A tyrosine on a loop marks one edge of the site, beside a stretch of helices rich in leucine, isoleucine and serine. It belongs to the target, a tetracyclin repressor-like C-terminal domain-containing protein from Bacillaceae, and the binder is a 63-residue miniprotein that lays two helices against this surface. All structures and outcomes here are computed, and none has been confirmed by experiment.

Target: MRTDGIDSGLKKLEEDYIRALNLNESSTIEEFIQTFLYDSWDYNEQNMEMIASVMGRYSRGEINQTTFGPSFDRMVNHLRGKLSKVDSQHDYPMIHSKMGASILVSLVDGLVIQYFAGVYSMDELRKLTPQLKRSVLNALSISDEEGY

Starting binder: MSERKKSLRLMKRVIDLLEEEAEEAEESDPEFAEALRLIIEHLKSFMYEAFPGEDVAGVLASN

The two are predicted to dock like this:
Amino acid sequence: MRTDGIDSGLKKLEEDYIRALNLNESSTIEEFIQTFLYDSWDYNEQNMEMIASVMGRYSRGEINQTTFGPSFDRMVNHLRGKLSKVDSQHDYPMIHSKMGASILVSLVDGLVIQYFAGVYSMDELRKLTPQLKRSVLNALSISDEEGY
Amino acid sequence: MSERKKSLRLMKRVIDLLEEEAEEAEESDPEFAEALRLIIEHLKSFMYEAFPGEDVAGVLASN
Repeated sequence: MRTDGIDSGLKKLEEDYIRALNLNESSTIEEFIQTFLYDSWDYNEQNMEMIASVMGRYSRGEINQTTFGPSFDRMVNHLRGKLSKVDSQHDYPMIHSKMGASILVSLVDGLVIQYFAGVYSMDELRKLTPQLKRSVLNALSISDEEGY
Repeated sequence: MSERKKSLRLMKRVIDLLEEEAEEAEESDPEFAEALRLIIEHLKSFMYEAFPGEDVAGVLASN
């Protein structure tokens, strides 16, 4: 009802996300992923109350699906575009499909949820980041092979 | 191969990779292994949501 197609917290989240991706001027995929992960930890830590509020409103149905879905899709598509531009030589086959961006987003989302639940501190996530980066890079290196 | 079926196969390969990495890290870095397992569970949840008309359980069970 109060959603006239806009939620101010969701809009800020989307704008900040896209801005951070645009400011990430990394020239390699490894560098880009590293910066993306640390930026994600910092942003979620600094904006915990806003993000928890947005996610809470979404889970209670107070943010319309027709508002949330397109906003999320714009963020994922922007990330995929940035990754594809950095990986111009196609060294990471998964990046050039929807799955690559989704894997990276899913990694961050899964760990951020645990942070909000009190399972992980951001210091613990930062400590794990070098290993998580290597796992993401390995996953992105999976090629689209003919299996049959 | 359809794009949906190709995407499922690729996601399964990613999950298998992460599961292998978690198993390899279990003794030496149990905290990292646990982080990987949480990521794997989230990816599985995403597969069910993103491909509602597909046999995701069958794909995940295949080897």

The first mutant carries E31L, in the binder's second helix. Glu31 rests against the target's Leu128, close to the like charge of Glu124. The predicted effect on binding is beneficial. Leu31 packs against the target's Tyr120 and forms a backbone hydrogen bond with it, and binder Ala35 also reaches that ring. Replacing a repelled charge with a hydrocarbon side chain probably explains the gain. This mutant becomes the current lead.

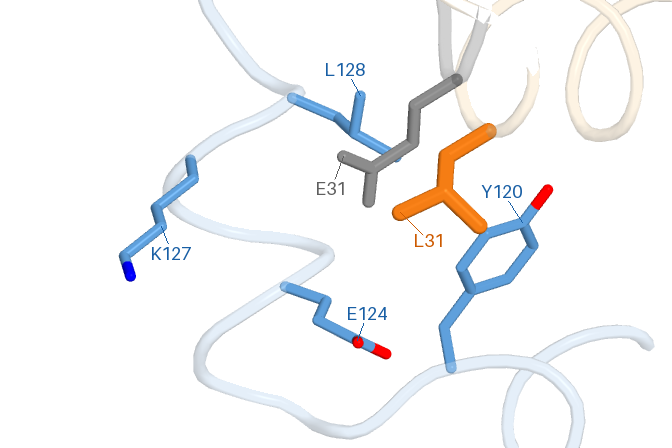
E31L beside target Tyr120, Glu124 and Leu128, with the old side chain gray, the new one orange and target residues blue. Each close-up shows one of several predicted models, with close polar atoms joined by dashes; the text counts only contacts that most of the models share.

L43F alters a leucine that only grazes the target's Ile103, Ser106 and Leu107. Introduced into the current lead, it produces no appreciable change in predicted binding. The ring settles against Ile103 and Ser106, but binder Leu31 loses its hydrogen bond, and the extra bulk seems to bring no net benefit. Leu43 stays.

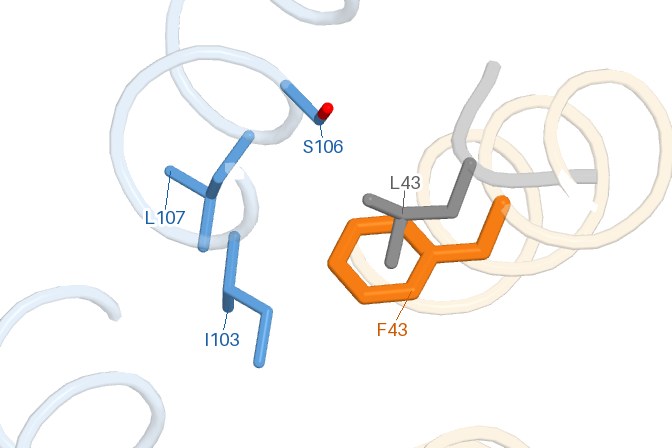
L43F with target Ile103, Ser106 and Leu107.

L18F makes the same exchange in the first helix, where Leu18 lightly brushes the target's Leu107 and Ser135. With this mutation, the binder is expected to bind much more tightly. Phe18 packs against Ser135 and Ala139, whose small side chains plausibly leave room that a ring fills better. The gain comes although binder Val14 and Leu17 lose touch with the target's Ile142 and the Leu31 hydrogen bond disappears. L18F joins the current lead.

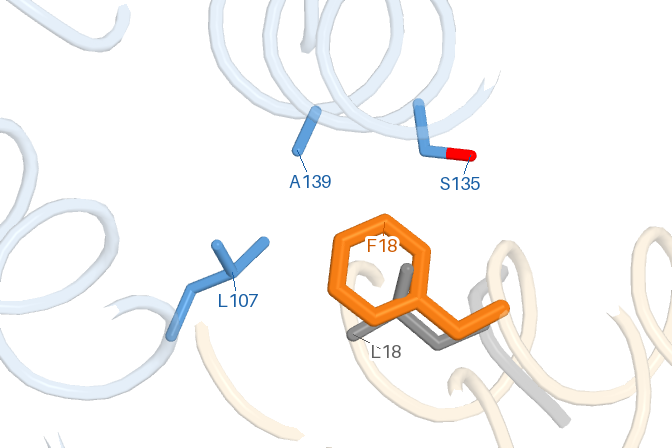
L18F with target Leu107, Ser135 and Ala139.

The next mutant combines L36R, H42F and L43M. Leu36 and Leu43 skim the target's Ser135 and Ser106 respectively, while His42 lies against Ser106 and Gly110. The complex is predicted to be much looser than with the current lead. No reliable pose emerges, so the loss cannot be traced to any one contact or mutation. All three are dropped.

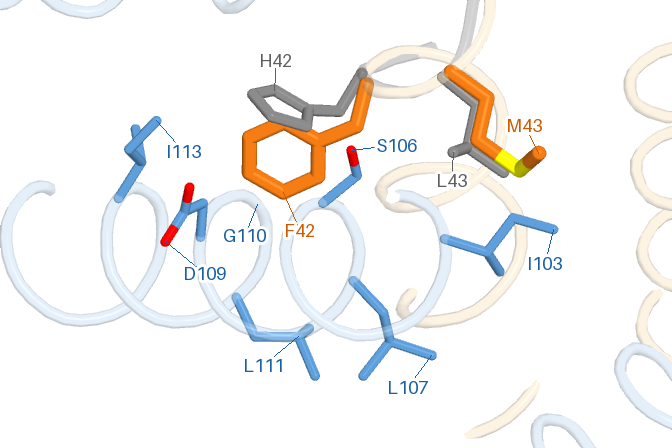
H42F and L43M laid onto the earlier design's pose, near target Ser106, Asp109 and Gly110.

F32N replaces a ring that sits against the target's Leu128, Gln131 and Leu132. The modelled hold on the target becomes far weaker. Asn32 still meets Leu128 and Gln131 but no longer Leu132, suggesting that a small amide covers this largely nonpolar patch poorly. Phe32 is retained.

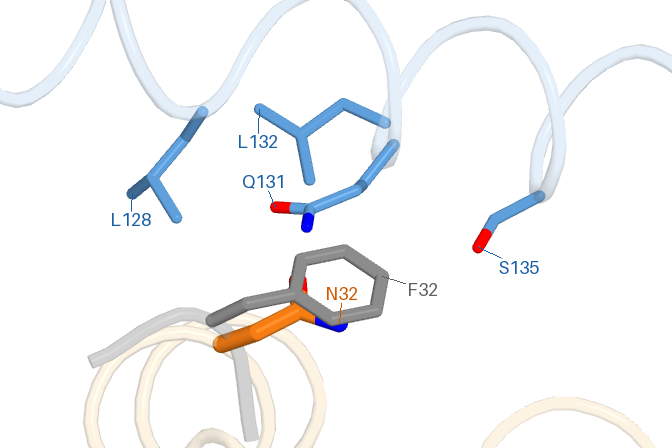
F32N with target Leu128, Gln131 and Leu132.

F18Y, E21Q and F46Q come together. Phe18 touches the target's Ser135 and Ala139, Glu21 hydrogen-bonds to Ser135 and Asn138, and Phe46 contacts Met99 and Ser102. The prediction marks this as a much worse binder. Tyr18 keeps its packing and adds a hydrogen bond to the Ser135 backbone, but Gln21 loses Asn138 and Gln46 merely grazes Ser106. Those losses may outweigh the new bond, though no mutation is isolated. The current lead stands.

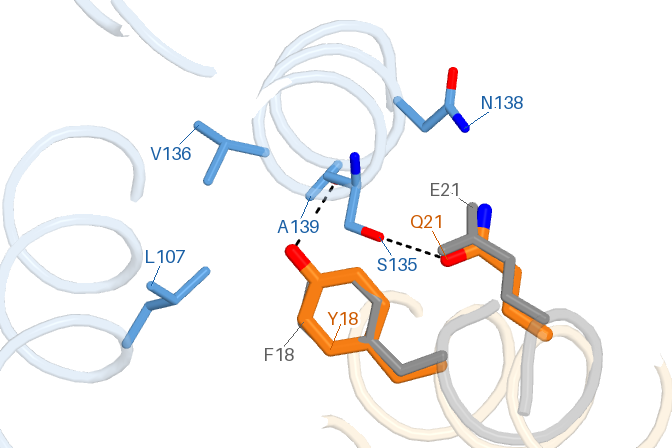
F18Y and E21Q with target Ser135, Asn138 and Ala139.

V14I adds one carbon to a valine nestled against the target's Ile103 and Ala139. Its computed effect is strongly detrimental. Ile14 keeps both partners and also reaches Met94 and Ile142, so the contacts do not explain the loss, although crowding is possible. Val14 remains.

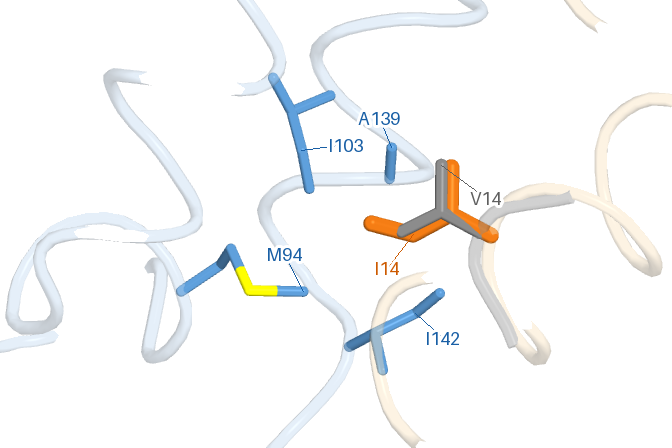
V14I with target Met94, Ile103, Ala139 and Ile142.

E21Y, on its own, removes the carboxylate that bonds to the target's Ser135 and Asn138. Placed in the current lead, it produces a large loss in predicted binding. Tyr21 packs against both residues but hydrogen-bonds only to Asn138. Like Gln21, it holds just one of the pair, which suggests that glutamate's ability to accept bonds from both matters. The mutation is discarded.

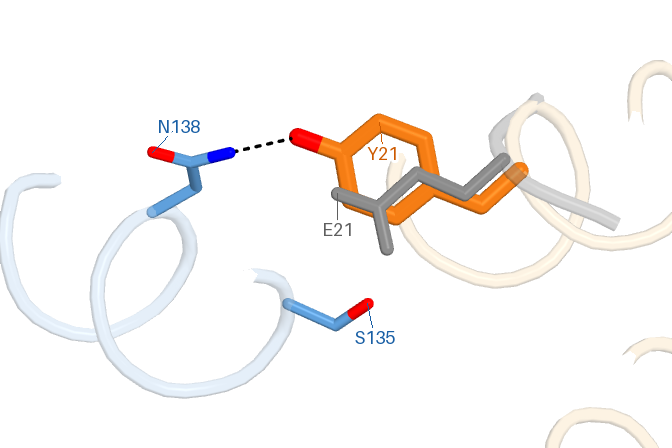
E21Y with target Ser135 and Asn138.

Another mutant joins L10R, F32E and E49L. Leu10 contacts the target's Met94 and Asp144, Phe32 covers Leu128, Gln131 and Leu132, and Glu49 has no stable partner on the target. With these mutations, the binder is expected to bind far less tightly. The complex cannot be modelled with confidence. Charges at two nonpolar contact positions are a plausible cause, but their separate effects are unknown, and none of the three is kept.

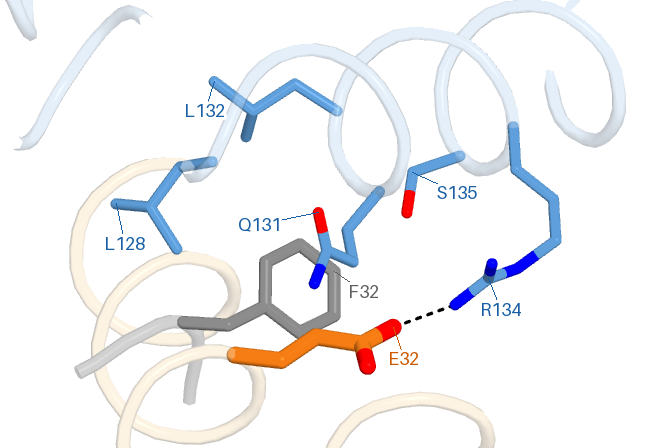
F32E with target Leu128, Gln131, Leu132 and Arg134.

L36F enlarges a leucine that has only marginal contact with the target's Ser135. The resulting complex is predicted to be much looser. Again there is no trustworthy pose, this time from a single mutation. Leu36 may occupy a confined space or help hold the binder's helices together, roles that its sparse target contacts would not reveal. It stays in place.

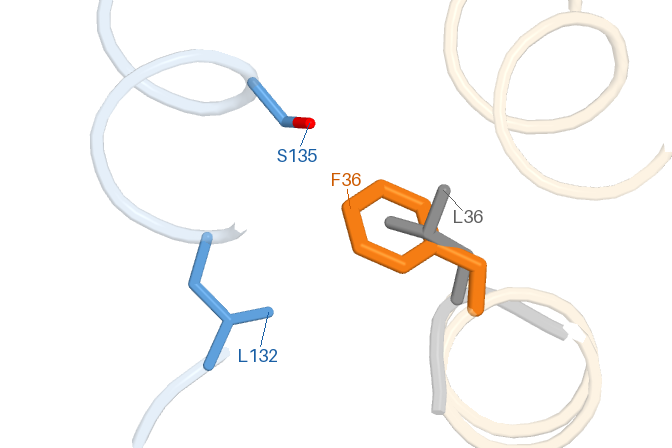
L36F with target Leu132 and Ser135.

L17F puts a ring where leucine meets the target's Asn138 and Ala139. The computed grip on the target slackens greatly. Phe17 adds contact with Ile142, but binder Val14 loses Ala139, Glu21 loses its bond to Asn138, and Val39 or any other shortened side chain is not involved: it is the unchanged Ile39 that loses Leu111. The ring appears to gain its own contact by unseating others, and Leu17 is kept.

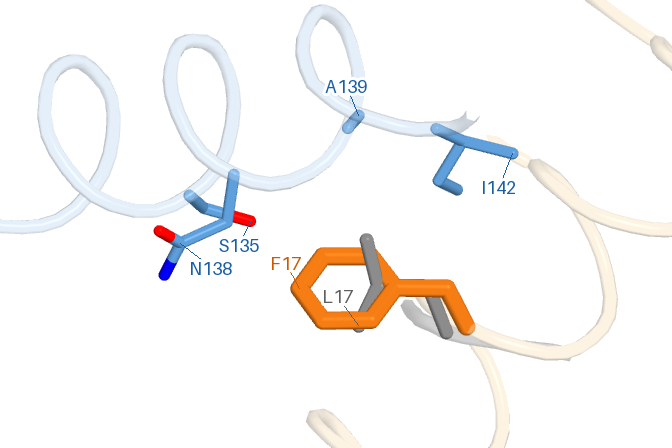
L17F with target Asn138, Ala139 and Ile142.

S7I, H42R and E49L are introduced as a set. Ser7 touches the target's Met99, His42 rests on Ser106 and Gly110, and Glu49 makes no lasting contact. This is predicted to be a far poorer binder. Ile7 adds the target's Lys98, Arg42 retains only Gly110, and Leu49 remains unengaged. Arginine may fit poorly against the target helix, but the blame cannot be apportioned. The current lead is unchanged.

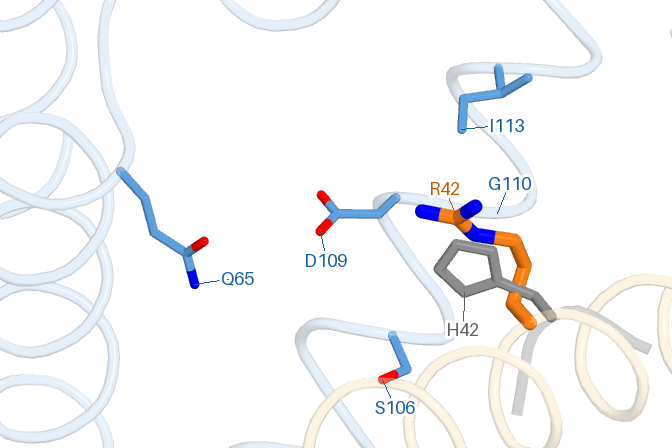
H42R with target Ser106, Asp109 and Gly110.

The following mutant bears K6R, L38H and I39V. Lys6, paired with the target's Asp144 in the starting design, has no steady contact in the current lead. Leu38 lies against the target's Gln114 and Tyr120, and Ile39 against Leu107 and Leu111. The combination is computed to be beneficial. Arg6 stays free, and His38 and Val39 keep their predecessors' partners, while binder His42 gains the target's Asp109 and Leu43 packs against Ser106. The helix may seat more closely, though no single mutation can be credited. All three enter the current lead.

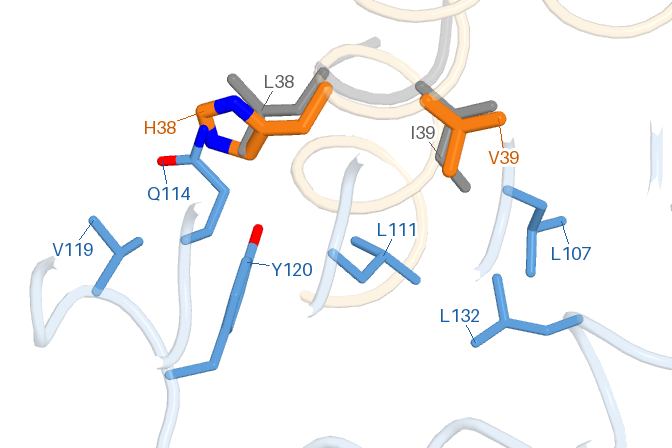
L38H and I39V with target Leu107, Leu111, Gln114 and Tyr120.

F32H revisits the phenylalanine covering the target's Leu128, Gln131 and Leu132. In the current lead, it leaves predicted binding about the same. His32 gives up both leucines but keeps Gln131 and hydrogen-bonds to Ser135. That bond, perhaps helped by the flat ring, may supply the compensation that asparagine lacks. Phe32 is carried forward.

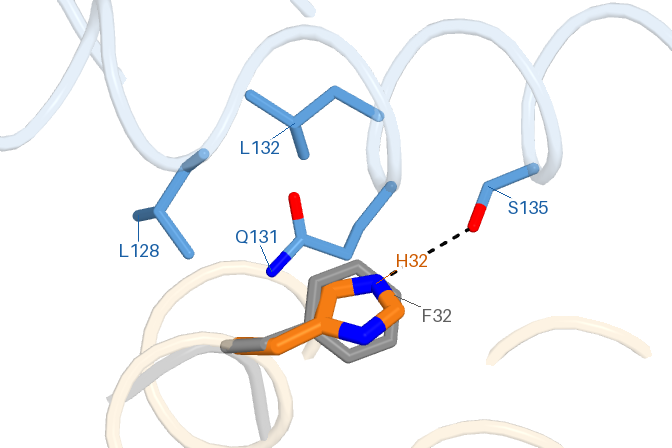
F32H with target Leu128, Gln131, Leu132 and Ser135.

H42Q changes the histidine now touching the target's Ser106, Asp109 and Gly110. With it, the binder is expected to bind about as tightly. Gln42 keeps Ser106 and Gly110 but not Asp109, so a polar side chain of similar reach seems sufficient. His42 stays.

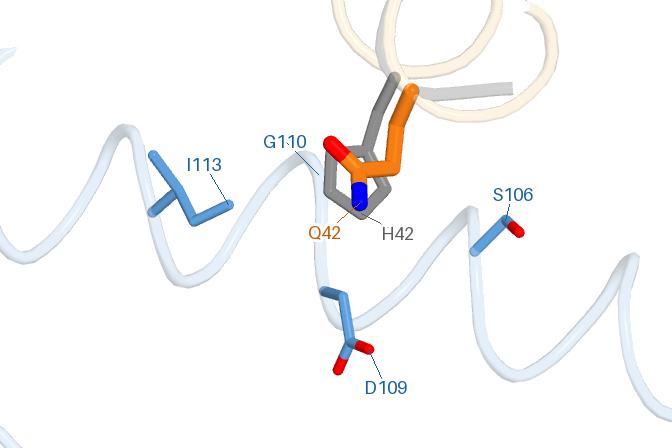
H42Q with target Ser106, Asp109 and Gly110.

D29E, L36N and F46M make up the next mutant. Asp29 hydrogen-bonds to the target's Gln131, Leu36 brushes Ser135, and Phe46 packs against Ser102. The modelled complex is looser than with the current lead. Glu29 and Asn36 preserve the old contacts, whereas Met46 shifts to Ser106 and binder Phe51 loses the target's Met99. Losing the ring at 46 or the nonpolar side chain at 36 could be responsible. The set is not adopted.

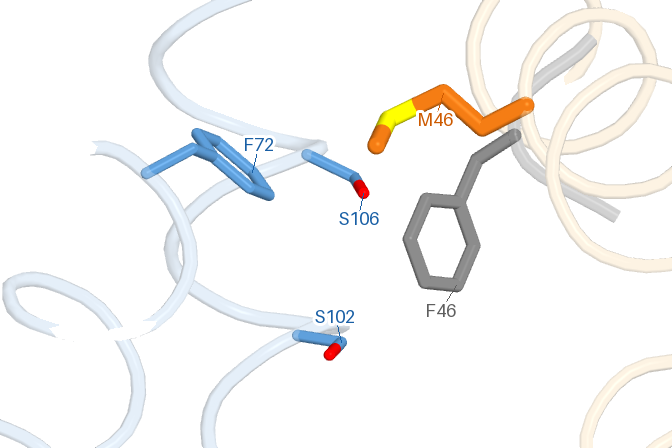
F46M with target Phe72, Ser102 and Ser106.

A50E adds a charge at a binder position with no persistent target contact. The predicted hold is neither tighter nor looser. Glu50 also finds no partner, which probably explains the indifference, and Ala50 is retained.

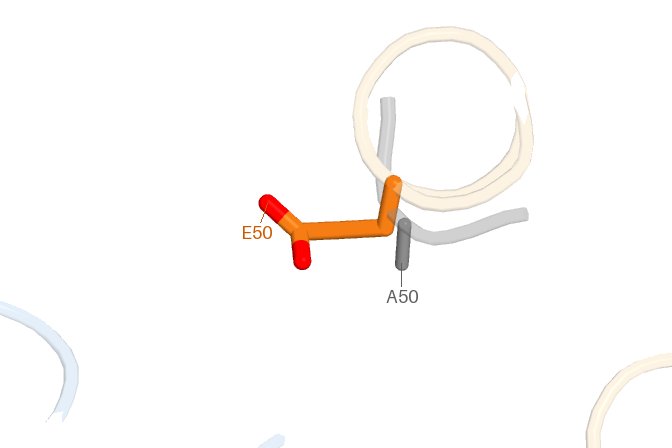
A50E, with no target residue close enough to be drawn.

The best design overall carries K6R, L18F, E31L, L38H and I39V. It has a confidently modelled interface and is predicted to bind far better than the starting binder.

Final binder: MSERKRSLRLMKRVIDLFEEEAEEAEESDPLFAEALRHVIEHLKSFMYEAFPGEDVAGVLASN

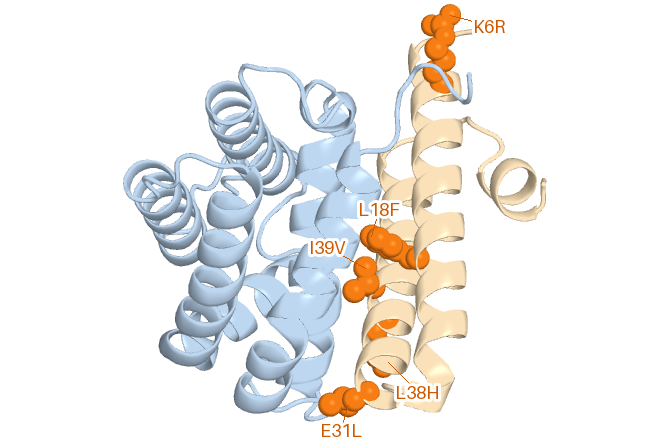
The final complex, with the target pale blue, the binder pale orange and side chains that differ from the start as orange spheres.

Against this target, the predictions favor nonpolar side chains of the proper size, supported by well-placed hydrogen bonds. On the binder's first helix, they favor phenylalanine at 18 over the target's Ser135 and Ala139, valine at 14, leucine at 17, and glutamate at 21 to bridge Ser135 and Asn138. On the second, they favor leucine at 31 beside the target's Tyr120, phenylalanine or histidine at 32 against Gln131, and leucine at 36. His38 and Val39 are supported only as a group with Arg6. Binder position 42 accepts histidine or glutamine, 43 leucine or phenylalanine, and 50 alanine or glutamate, while the case for keeping Leu10 and Phe46 rests on combined mutants. The predictions disfavor an acid at 31 near the target's Glu124, a small amide at 32, tyrosine at 21, and added bulk at 14, 17 or 36, even where the larger side chain touches more of the target.